Interviewer: The target is a glyoxalase from Sphingobacteriaceae: MTNRDQEIQKLRPGITFGEIPQPLEQFQEVLRQVLKLQNDVLVQTSIHFLENKYKGFSNRDETIKIELFYQTLKKDIPFKKDLIGMIKGLFTSNELDFYLSNQQEINKRLVEFIYKRVVEQL

The starting binder is an antibody Fv: VH: QVQLVQSGAEVRKPGASVKVSCKASGDTIDADVSSWVRQAPGQGLEWMGSIIFVAGHPAYAQKFQGRVTITADESTSTAYMELSSLRSEDTAIYYCARIAVEKGRVHSWGKGTLVTVSS VL: DIQMTQSPSTLSASIGDRVTITCRASEGIYDALAWYQQKPGKAPKLLIYKVSTLQSGAPSRFSGSGSGTDFTLTISSLQPDDFATYYCQQHFKSPYTFGGGTKLEIK

Predicted complex (target, then binder):
């Protein structure tokens, strides 16, 4: 375990490894904790991006804001990669290795988790 | 490309309800938003409401609040619009429209469903 | 509700003409505006969204401009296929209202 790995793990309040019998289920707990840690950064970055892309985004109807966020997260590759990058950049070395080996499946779940977390804070 | 198939024409009496379906087919990648628009004979277009399939969050024009229910069945890619307490003024063609987001914004319309309300 | 006022309500024009249709919102809607074409007996068809972005498959003779409250649809050289009714719609605040329409007729 590198010094970086140790410092990253200190940033994650309440994370407990151990009793989860499957690596993928354990990794979902890692995702949940990193998403929680990055909550404010995810929300602020999303709003800033959406304001730049859609004039007057914050003044729009809540339904339109949700629709625009959803569509942009699904189709705007730079936006999606930026948000995923904020999460994977906080993985330990072993976590990153697992992520890279399962990237397609984990990215799918991660986009869903990002959507559900951010959509209620627009 | 998204292809939208709406249910057939309906005739109803005042006070009844009608439910119109809108099924997306073909290469449907992101037909995740269903909007409902009606057009009375000789009149313009009127937005009624919409739903985001994955979120299940309907939004309604206040004019129809309490009378309209928009739902979605993600497993069949089908949206539904139900209008209750029908009046003769509700006689119109009811269109569904969907946004598919594969490589850009695509807006597809169903062919419309004529609903006639007469005594 | 945001009222969308189109003018003119009816427009007579000849093939080859440059045609301009306007749409005015009762309050600022930024660039949250779309244009639709509807032919008799047919569903509407999206032409332009975000004021000026041409929908895939729409003819390049259609263009849109404007911002805030005042918007314009332009057909640079009118073709026989363009005789239809045109609607604007705002997507800024619910209800997402349409303009009253502009019927474009021959002559």
């Amino acid at each position: 375990m590198t010094n970086r790995d140790q410092e990253i793990q200190k940033l994650r309040p309440g994370i407990t490894f151990g009793e989860i019998p499957q690596p993928l289920e354990q990794f979902q707990e890692v995702l949940r904790q990193v998403l929680k840690l990055q909550n404010d950064v995810l929300v602020q970055t999303s709003i800033h991006f959406l304001e730049n892309k859609y004039k007057g985004f914050s003044n729009r109807d809540e339904t339109i804001k949700i629709e625009l966020f959803y569509q942009t997260l699904k189709k705007d590759i730079p936006f999606k990669k930026d948000l995923i990058g904020m999460i994977k950049g906080l993985f330990t070395s072993n976590e990153l290795d697992f992520y890279l080996s399962n990237q397609q499946e984990i990215n799918k779940r991660l986009v869903e988790f990002i959507y559900k977390r951010v959509v209620e804070q627009l | 490309q998204v292809q939208l198939v709406q249910s057939g024409a309906e005739v109803r009496k005042p006070g009844a309800s009608v439910k119109v379906s809108c099924k997306a087919s073909g290469d449907t990648i992101d037909a995740d938003v269903s909007s409902w628009v009606r057009q009375a004979p000789g009149q313009g277009l009127e937005w009624m409401g919409s739903i985001i399939f994955v979120a299940g969050h309907p939004a309604y024009a206040q004019k129809f609040q309490g009378r309209v229910t928009i739902t979605a069945d993600e497993s069949t890619s089908t949206a539904y619009m139900e209008l209750s307490s029908l009046r003769s003024e509700d006689t119109a063609i009811y269109y569904c429209a969907r946004i598919a987001v594969e490589k850009g914004r695509v807006h597809s319309w169903g062919k419309g469903t004529l609903v006639t309300v007469s005594s | 509700d945001i009222q969308m006022t189109q003018s003119p309500s009816t427009l007579s024009a000849s093939i080859g003409d440059r045609v301009t249709i306007t749409c005015r919102a009762s309050e600022g809607i930024y660039d949250a505006l779309a244009w639709y074409q509807q032919k008799p007996g047919k569903a509407p068809k999206l032409l332009i969204y975000k004021v000026s972005t041409l929908q895939s498959g729409a003819p390049s003779r259609f263009s849109g401009s404007g911002s805030g409250t005042d918007f314009t649809l332009t057909i640079s050289s009118l073709q026989p296929d363009d005789f239809a009714t045109y609607y604007c719609q705002q997507h800024f605040k619910s209800p997402y209202t349409f303009g009253g329409g502009t019927k474009l007729e021959i002559k």

Where do they meet?

Designer: Along a target helix carrying Ile64, Glu67, Tyr70 and Lys75, and the preceding stretch from Tyr54 to Asp61. Antibody residues take H: or L: for the heavy or light chain, each numbered sequentially; unprefixed residues are the target's. Every structure and outcome here is computed, not measured.

Interviewer: Would you expect glutamate in place of L:Ala32, leucine in place of L:His91 and aspartate in place of L:Phe92 to help engagement?

Designer: No, they are predicted to hinder it. L:Phe92 lies against Asn59 and Arg60 and shares a backbone hydrogen bond with Asp61; the other two graze Arg60. The candidate cannot be placed reliably, so lost aromatic packing is only a possible cause.

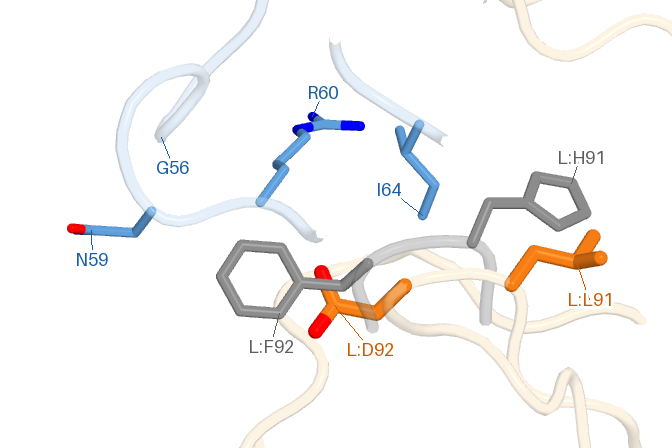
Aspartate at L:92 and leucine at L:91 with Gly56, Asn59, Arg60 and Ile64; old side chains are gray, new ones orange and target residues blue. Throughout, dashed lines are the polar contacts of just the one model drawn; the discussion ignores those that don't recur across predictions.

Interviewer: Tag arginine in place of L:Lys93: better, worse or tie?

Designer: Worse, by prediction. The lysine only brushes Asn59 and Asp61, and arginine keeps its charge but yields no trustworthy pose. The contacts don't explain this.

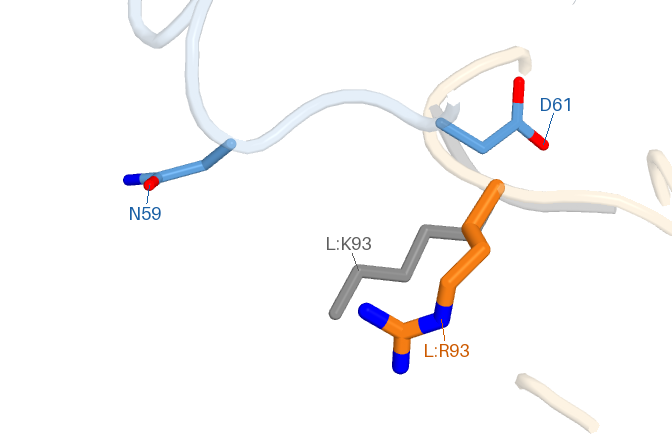
Arginine at L:93 with Asn59 and Asp61.

Interviewer: Serine in place of H:Ile52: stronger or weaker?

Designer: Stronger, as modelled. Isoleucine rests against Ile66 and Glu67; serine touches Glu67 and hydrogen-bonds to it, so a small hydroxyl probably suits that carboxylate better. The pose also shifts: H:Asp30 switches its salt bridge from Lys74 to Lys75, and H:Asp32 bonds to Gln71 while nearing the like-charged Glu67. This candidate becomes the parent, the design that further changes build on.

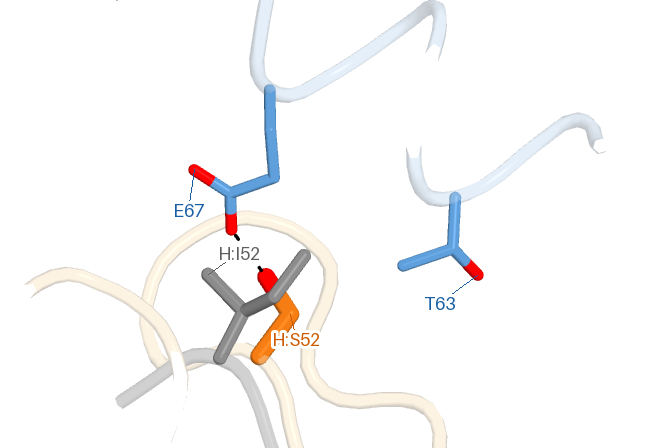
Serine at H:52 with Thr63 and Glu67, the old binder overlaid on the new pose.

Interviewer: Do glutamate in place of H:Asp30, leucine in place of L:Asp31 and histidine in place of L:Tyr96 strengthen binding?

Designer: No, predicted binding gets far weaker, with no dependable pose. In the parent, these aspartates pair with Lys75 and Arg60 respectively, and the tyrosine covers Ile64. Leucine cannot form a salt bridge, but any of the three could contribute.

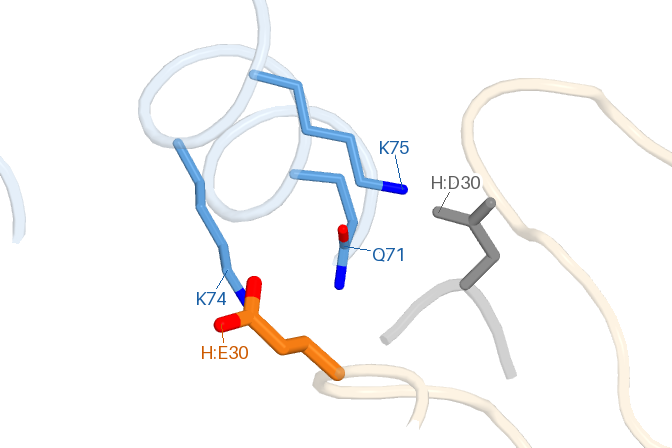
Glutamate at H:30, overlaid on the parent's pose, with Gln71, Lys74 and Lys75.

Interviewer: Up, down or flat after tyrosine in place of H:Asp30, isoleucine in place of L:Tyr30 and glycine in place of L:Lys50?

Designer: Sharply down in the prediction, and the pose is uncertain. L:Tyr30 lies over Lys55 and Gly56 and hydrogen-bonds to Asn59, a bond isoleucine's side chain cannot make. H:30 also loses the charge that pairs with Lys75, while L:Lys50 has only a glancing contact with Lys53 to lose.

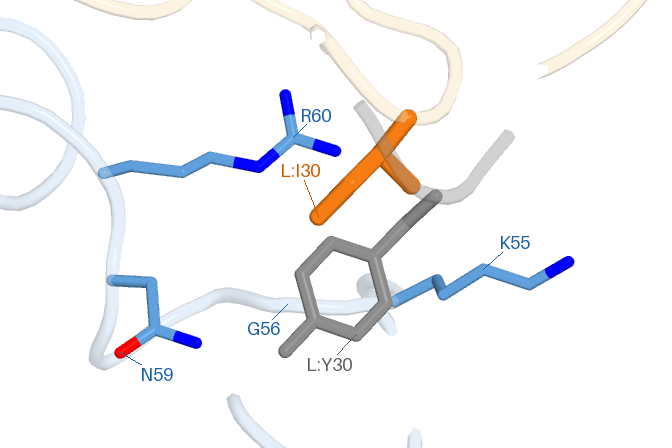
Isoleucine at L:30 with Lys55, Gly56, Asn59 and Arg60.

Interviewer: With glutamine in place of L:Asp31, would binding suffer?

Designer: Yes, it is expected to. Aspartate touches Lys55 and forms a salt bridge with Arg60; glutamine holds no lasting contact, and L:Tyr30 loses its bond to Asn59. The negative charge seems to anchor this loop against a basic patch.

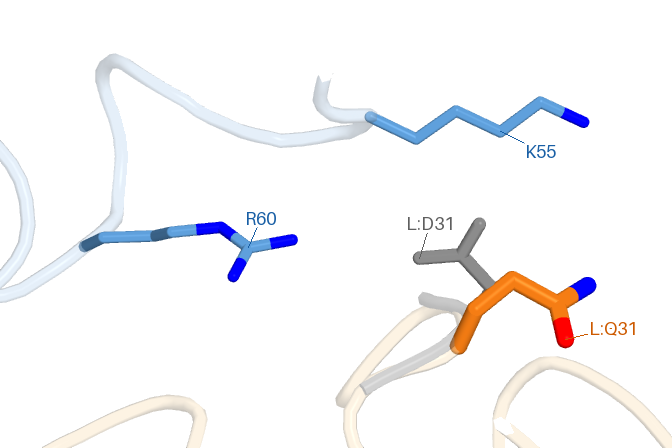
Glutamine at L:31 with Lys55 and Arg60.

Interviewer: Would you expect alanine in place of H:Val54 and tyrosine in place of H:Val101 to help?

Designer: No, modelled engagement worsens. Alanine keeps Tyr70 but loses Glu67; tyrosine keeps Ile64 but loses Glu67 and Leu68. The valines may fit the helix better, though their effects aren't separated.

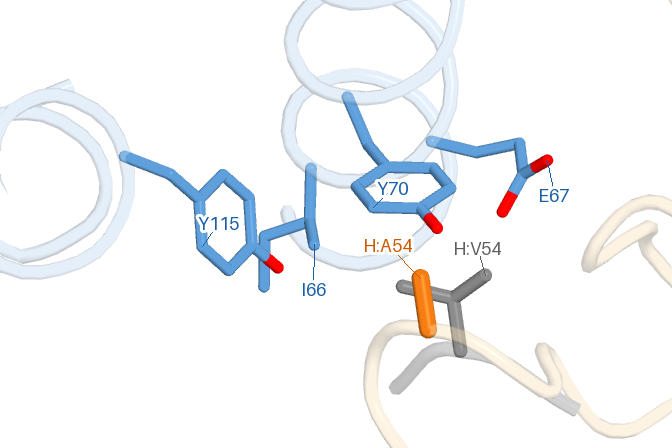
Alanine at H:54 with Ile66, Glu67, Tyr70 and Tyr115.

Interviewer: Better, worse or tie for asparagine in place of H:Asp30?

Designer: A predicted tie, so the parent stays. The salt bridge to Lys75 disappears and asparagine finds no stable partner, suggesting that this bridge contributes little.

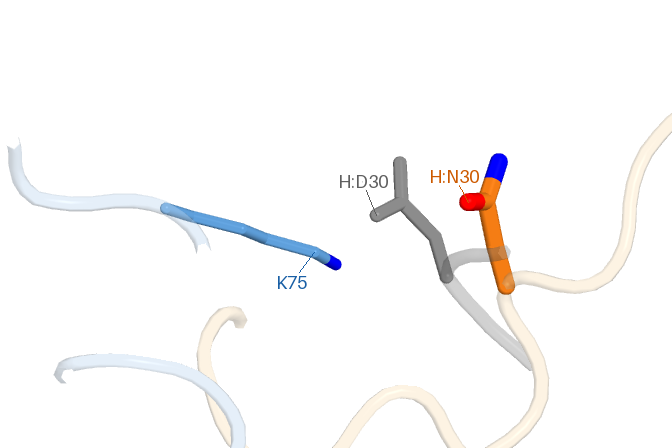
Asparagine at H:30 with Lys75.

Interviewer: Pick a word for leucine in place of L:Tyr30 with arginine in place of L:Lys50: stronger or weaker?

Designer: Weaker, by a wide computed margin, and without a reliable pose. L:Lys50 scarcely reaches Lys53, so I suspect the loss of tyrosine's ring against Lys55 and Gly56 and its bond to Asn59. Both candidates replacing that tyrosine also alter L:50, however.

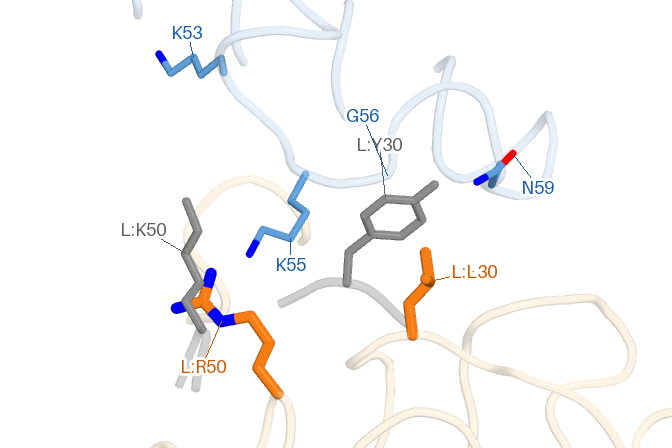
Leucine at L:30 and arginine at L:50 with Lys53, Lys55, Gly56 and Asn59.

Interviewer: Do aspartate in place of H:Ala31, methionine in place of H:Val33 and isoleucine in place of H:Phe53 strengthen binding?

Designer: Yes, predicted binding strengthens, and all three enter the parent. Locally, little differs: aspartate now grazes Gln71, H:33 still rests on Glu67, and H:53 still skims it. Elsewhere H:Ala55 reaches Thr63, H:Glu102 hydrogen-bonds to Tyr54, and H:Asp32 eases away from Glu67's charge, though its Gln71 bond goes. The benefit may be indirect.

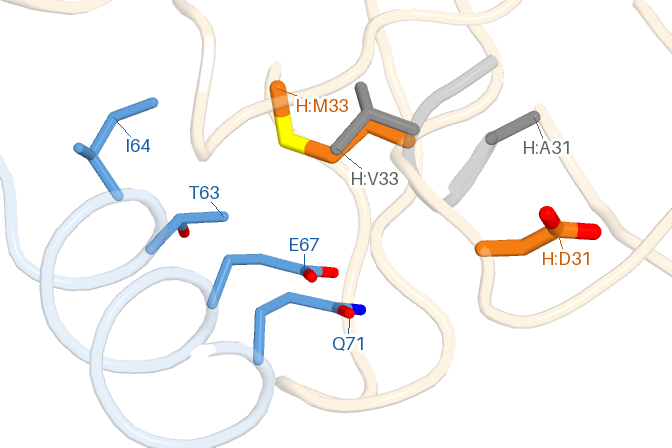
Methionine at H:33 and aspartate at H:31 with Thr63, Ile64, Glu67 and Gln71.

Interviewer: On this parent, is binding up, down or flat with arginine in place of L:Lys93?

Designer: Far down, as computed. Where lysine brushes Asn59 and Asp61, arginine presses against Arg60 and Asp61. Meanwhile H:Ser52 loses packing with Glu67, and H:Ala55 with Ile66. The bulkier group may disturb how the antibody sits, but these contacts hardly explain so large a drop.

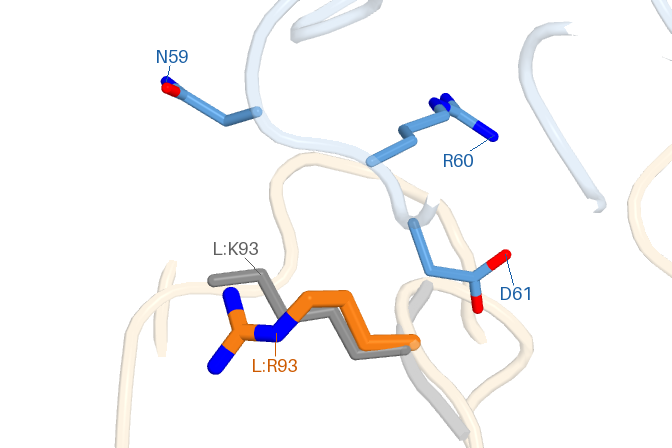
Arginine at L:93 with Asn59, Arg60 and Asp61.

Interviewer: Would binding suffer with arginine in place of both H:Asp30 and H:Met33, and tyrosine in place of L:Ala32?

Designer: No, it is predicted to hold steady, leaving the parent unchanged. H:Arg33 adds a salt bridge to Glu67, and L:Tyr32 hydrogen-bonds to Arg60 and the Lys55 backbone. But H:Arg30 finds no partner, and H:Val54 comes off Glu67 and Tyr70. Gains and losses plausibly cancel.

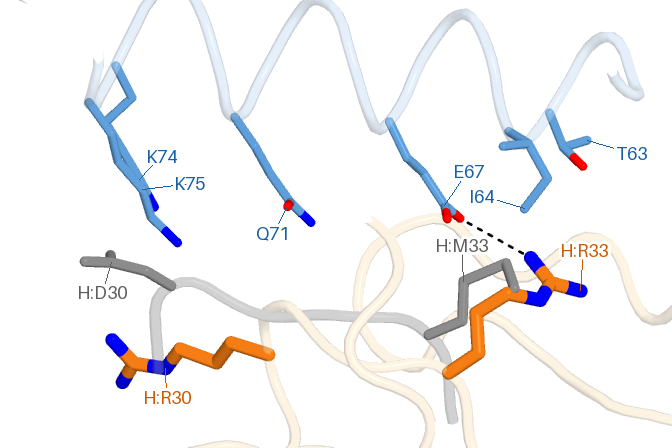
Arginines at H:30 and H:33 with Glu67, Gln71, Lys74 and Lys75.

Interviewer: Would you expect isoleucine in place of H:Val54 and leucine in place of H:Ala55 to help?

Designer: No, modelled engagement seems unaffected, and neither is kept. Leucine trades alanine's contacts with Thr63 and Ile66 for Glu67 and Tyr70, while H:54 keeps Tyr70 but releases Glu67. The packing seems merely redistributed.

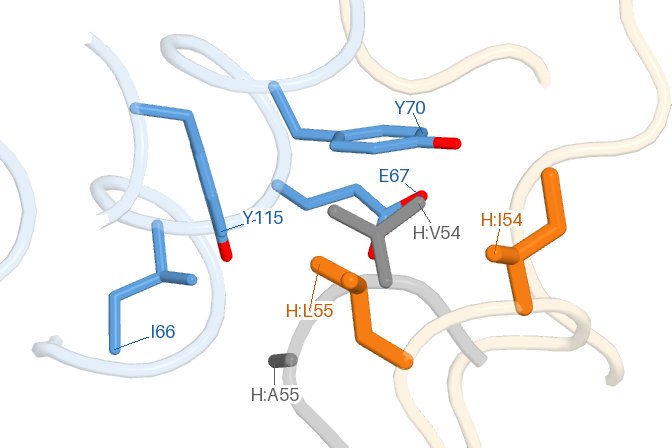
Isoleucine at H:54 and leucine at H:55 with Ile66, Glu67 and Tyr70, the old binder overlaid on the new pose.

Interviewer: Tag leucine in place of H:Ala55 with phenylalanine in place of H:Ile99: better, worse or tie?

Designer: Better, by prediction, making this the parent. Leucine again meets Glu67 and Tyr70, and phenylalanine just reaches Ile64, where isoleucine has no consistent contact. H:Asp30 and the H:Ile29 backbone engage Lys75, but they do so in the previous candidate too. The difference could lie in adding phenylalanine or in keeping H:Val54.

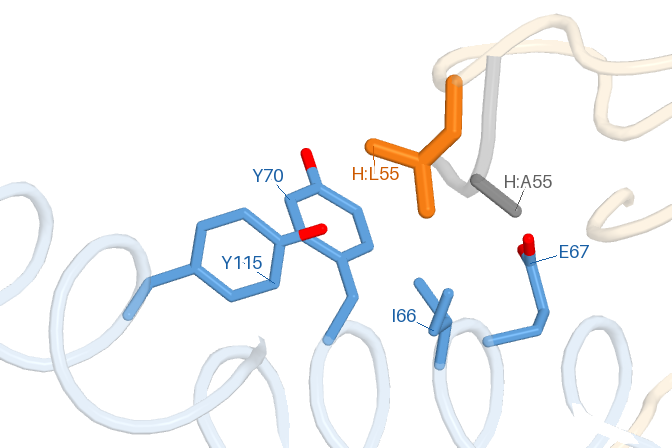
Leucine at H:55 with Ile66, Glu67 and Tyr70, the old binder overlaid on the new pose.

Interviewer: Glutamate in place of H:Asp30 and proline in place of L:Asp31: stronger or weaker?

Designer: Much weaker, as predicted. Glutamate lets go of Lys75, though H:Asp31 takes up that bridge. Proline still touches Lys55 but cannot pair with Arg60. Given the earlier single changes at these positions, L:31 is the likelier cause.

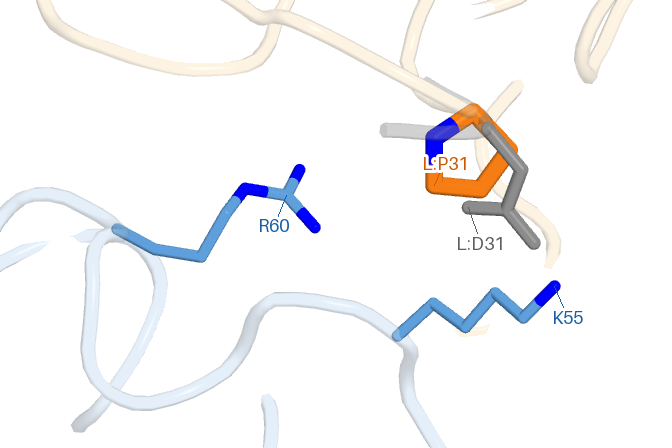
Proline at L:31 with Lys55 and Arg60.

Interviewer: Which design comes out best overall?

Designer: The one carrying H:Asp31, H:Met33, H:Ser52, H:Ile53, H:Leu55 and H:Phe99, with the original light chain: VH: QVQLVQSGAEVRKPGASVKVSCKASGDTIDDDMSSWVRQAPGQGLEWMGSISIVLGHPAYAQKFQGRVTITADESTSTAYMELSSLRSEDTAIYYCARFAVEKGRVHSWGKGTLVTVSS VL: DIQMTQSPSTLSASIGDRVTITCRASEGIYDALAWYQQKPGKAPKLLIYKVSTLQSGAPSRFSGSGSGTDFTLTISSLQPDDFATYYCQQHFKSPYTFGGGTKLEIK

Its predicted binding is far better than the starting binder's, with moderate confidence in the interface.

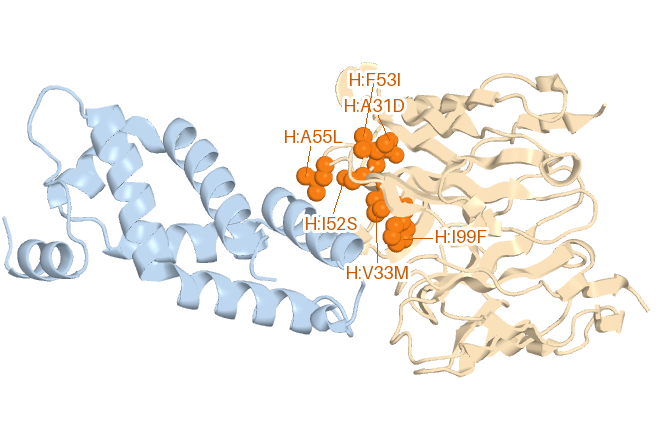
The whole final complex, target pale blue and binder pale orange, with changed side chains as orange spheres.

Interviewer: What does this target want from a binder?

Designer: Around Lys55 to Ile64, the predictions favor aspartate at L:31 for Arg60 and lysine over arginine at L:93. They also favor aromatics at L:30, L:92 and L:96, though that evidence comes from combined changes.

Along the helix, they favor a small hydrogen-bond donor at H:52 for Glu67, surrounded by nonpolar packing: valines at H:54 and H:101, with methionine at H:33 and leucine at H:55 alongside their companion changes. The charge at H:30 looks dispensable. They argue against neutralizing L:31, resizing both valines together, or assuming that another salt bridge helps when packing is lost elsewhere.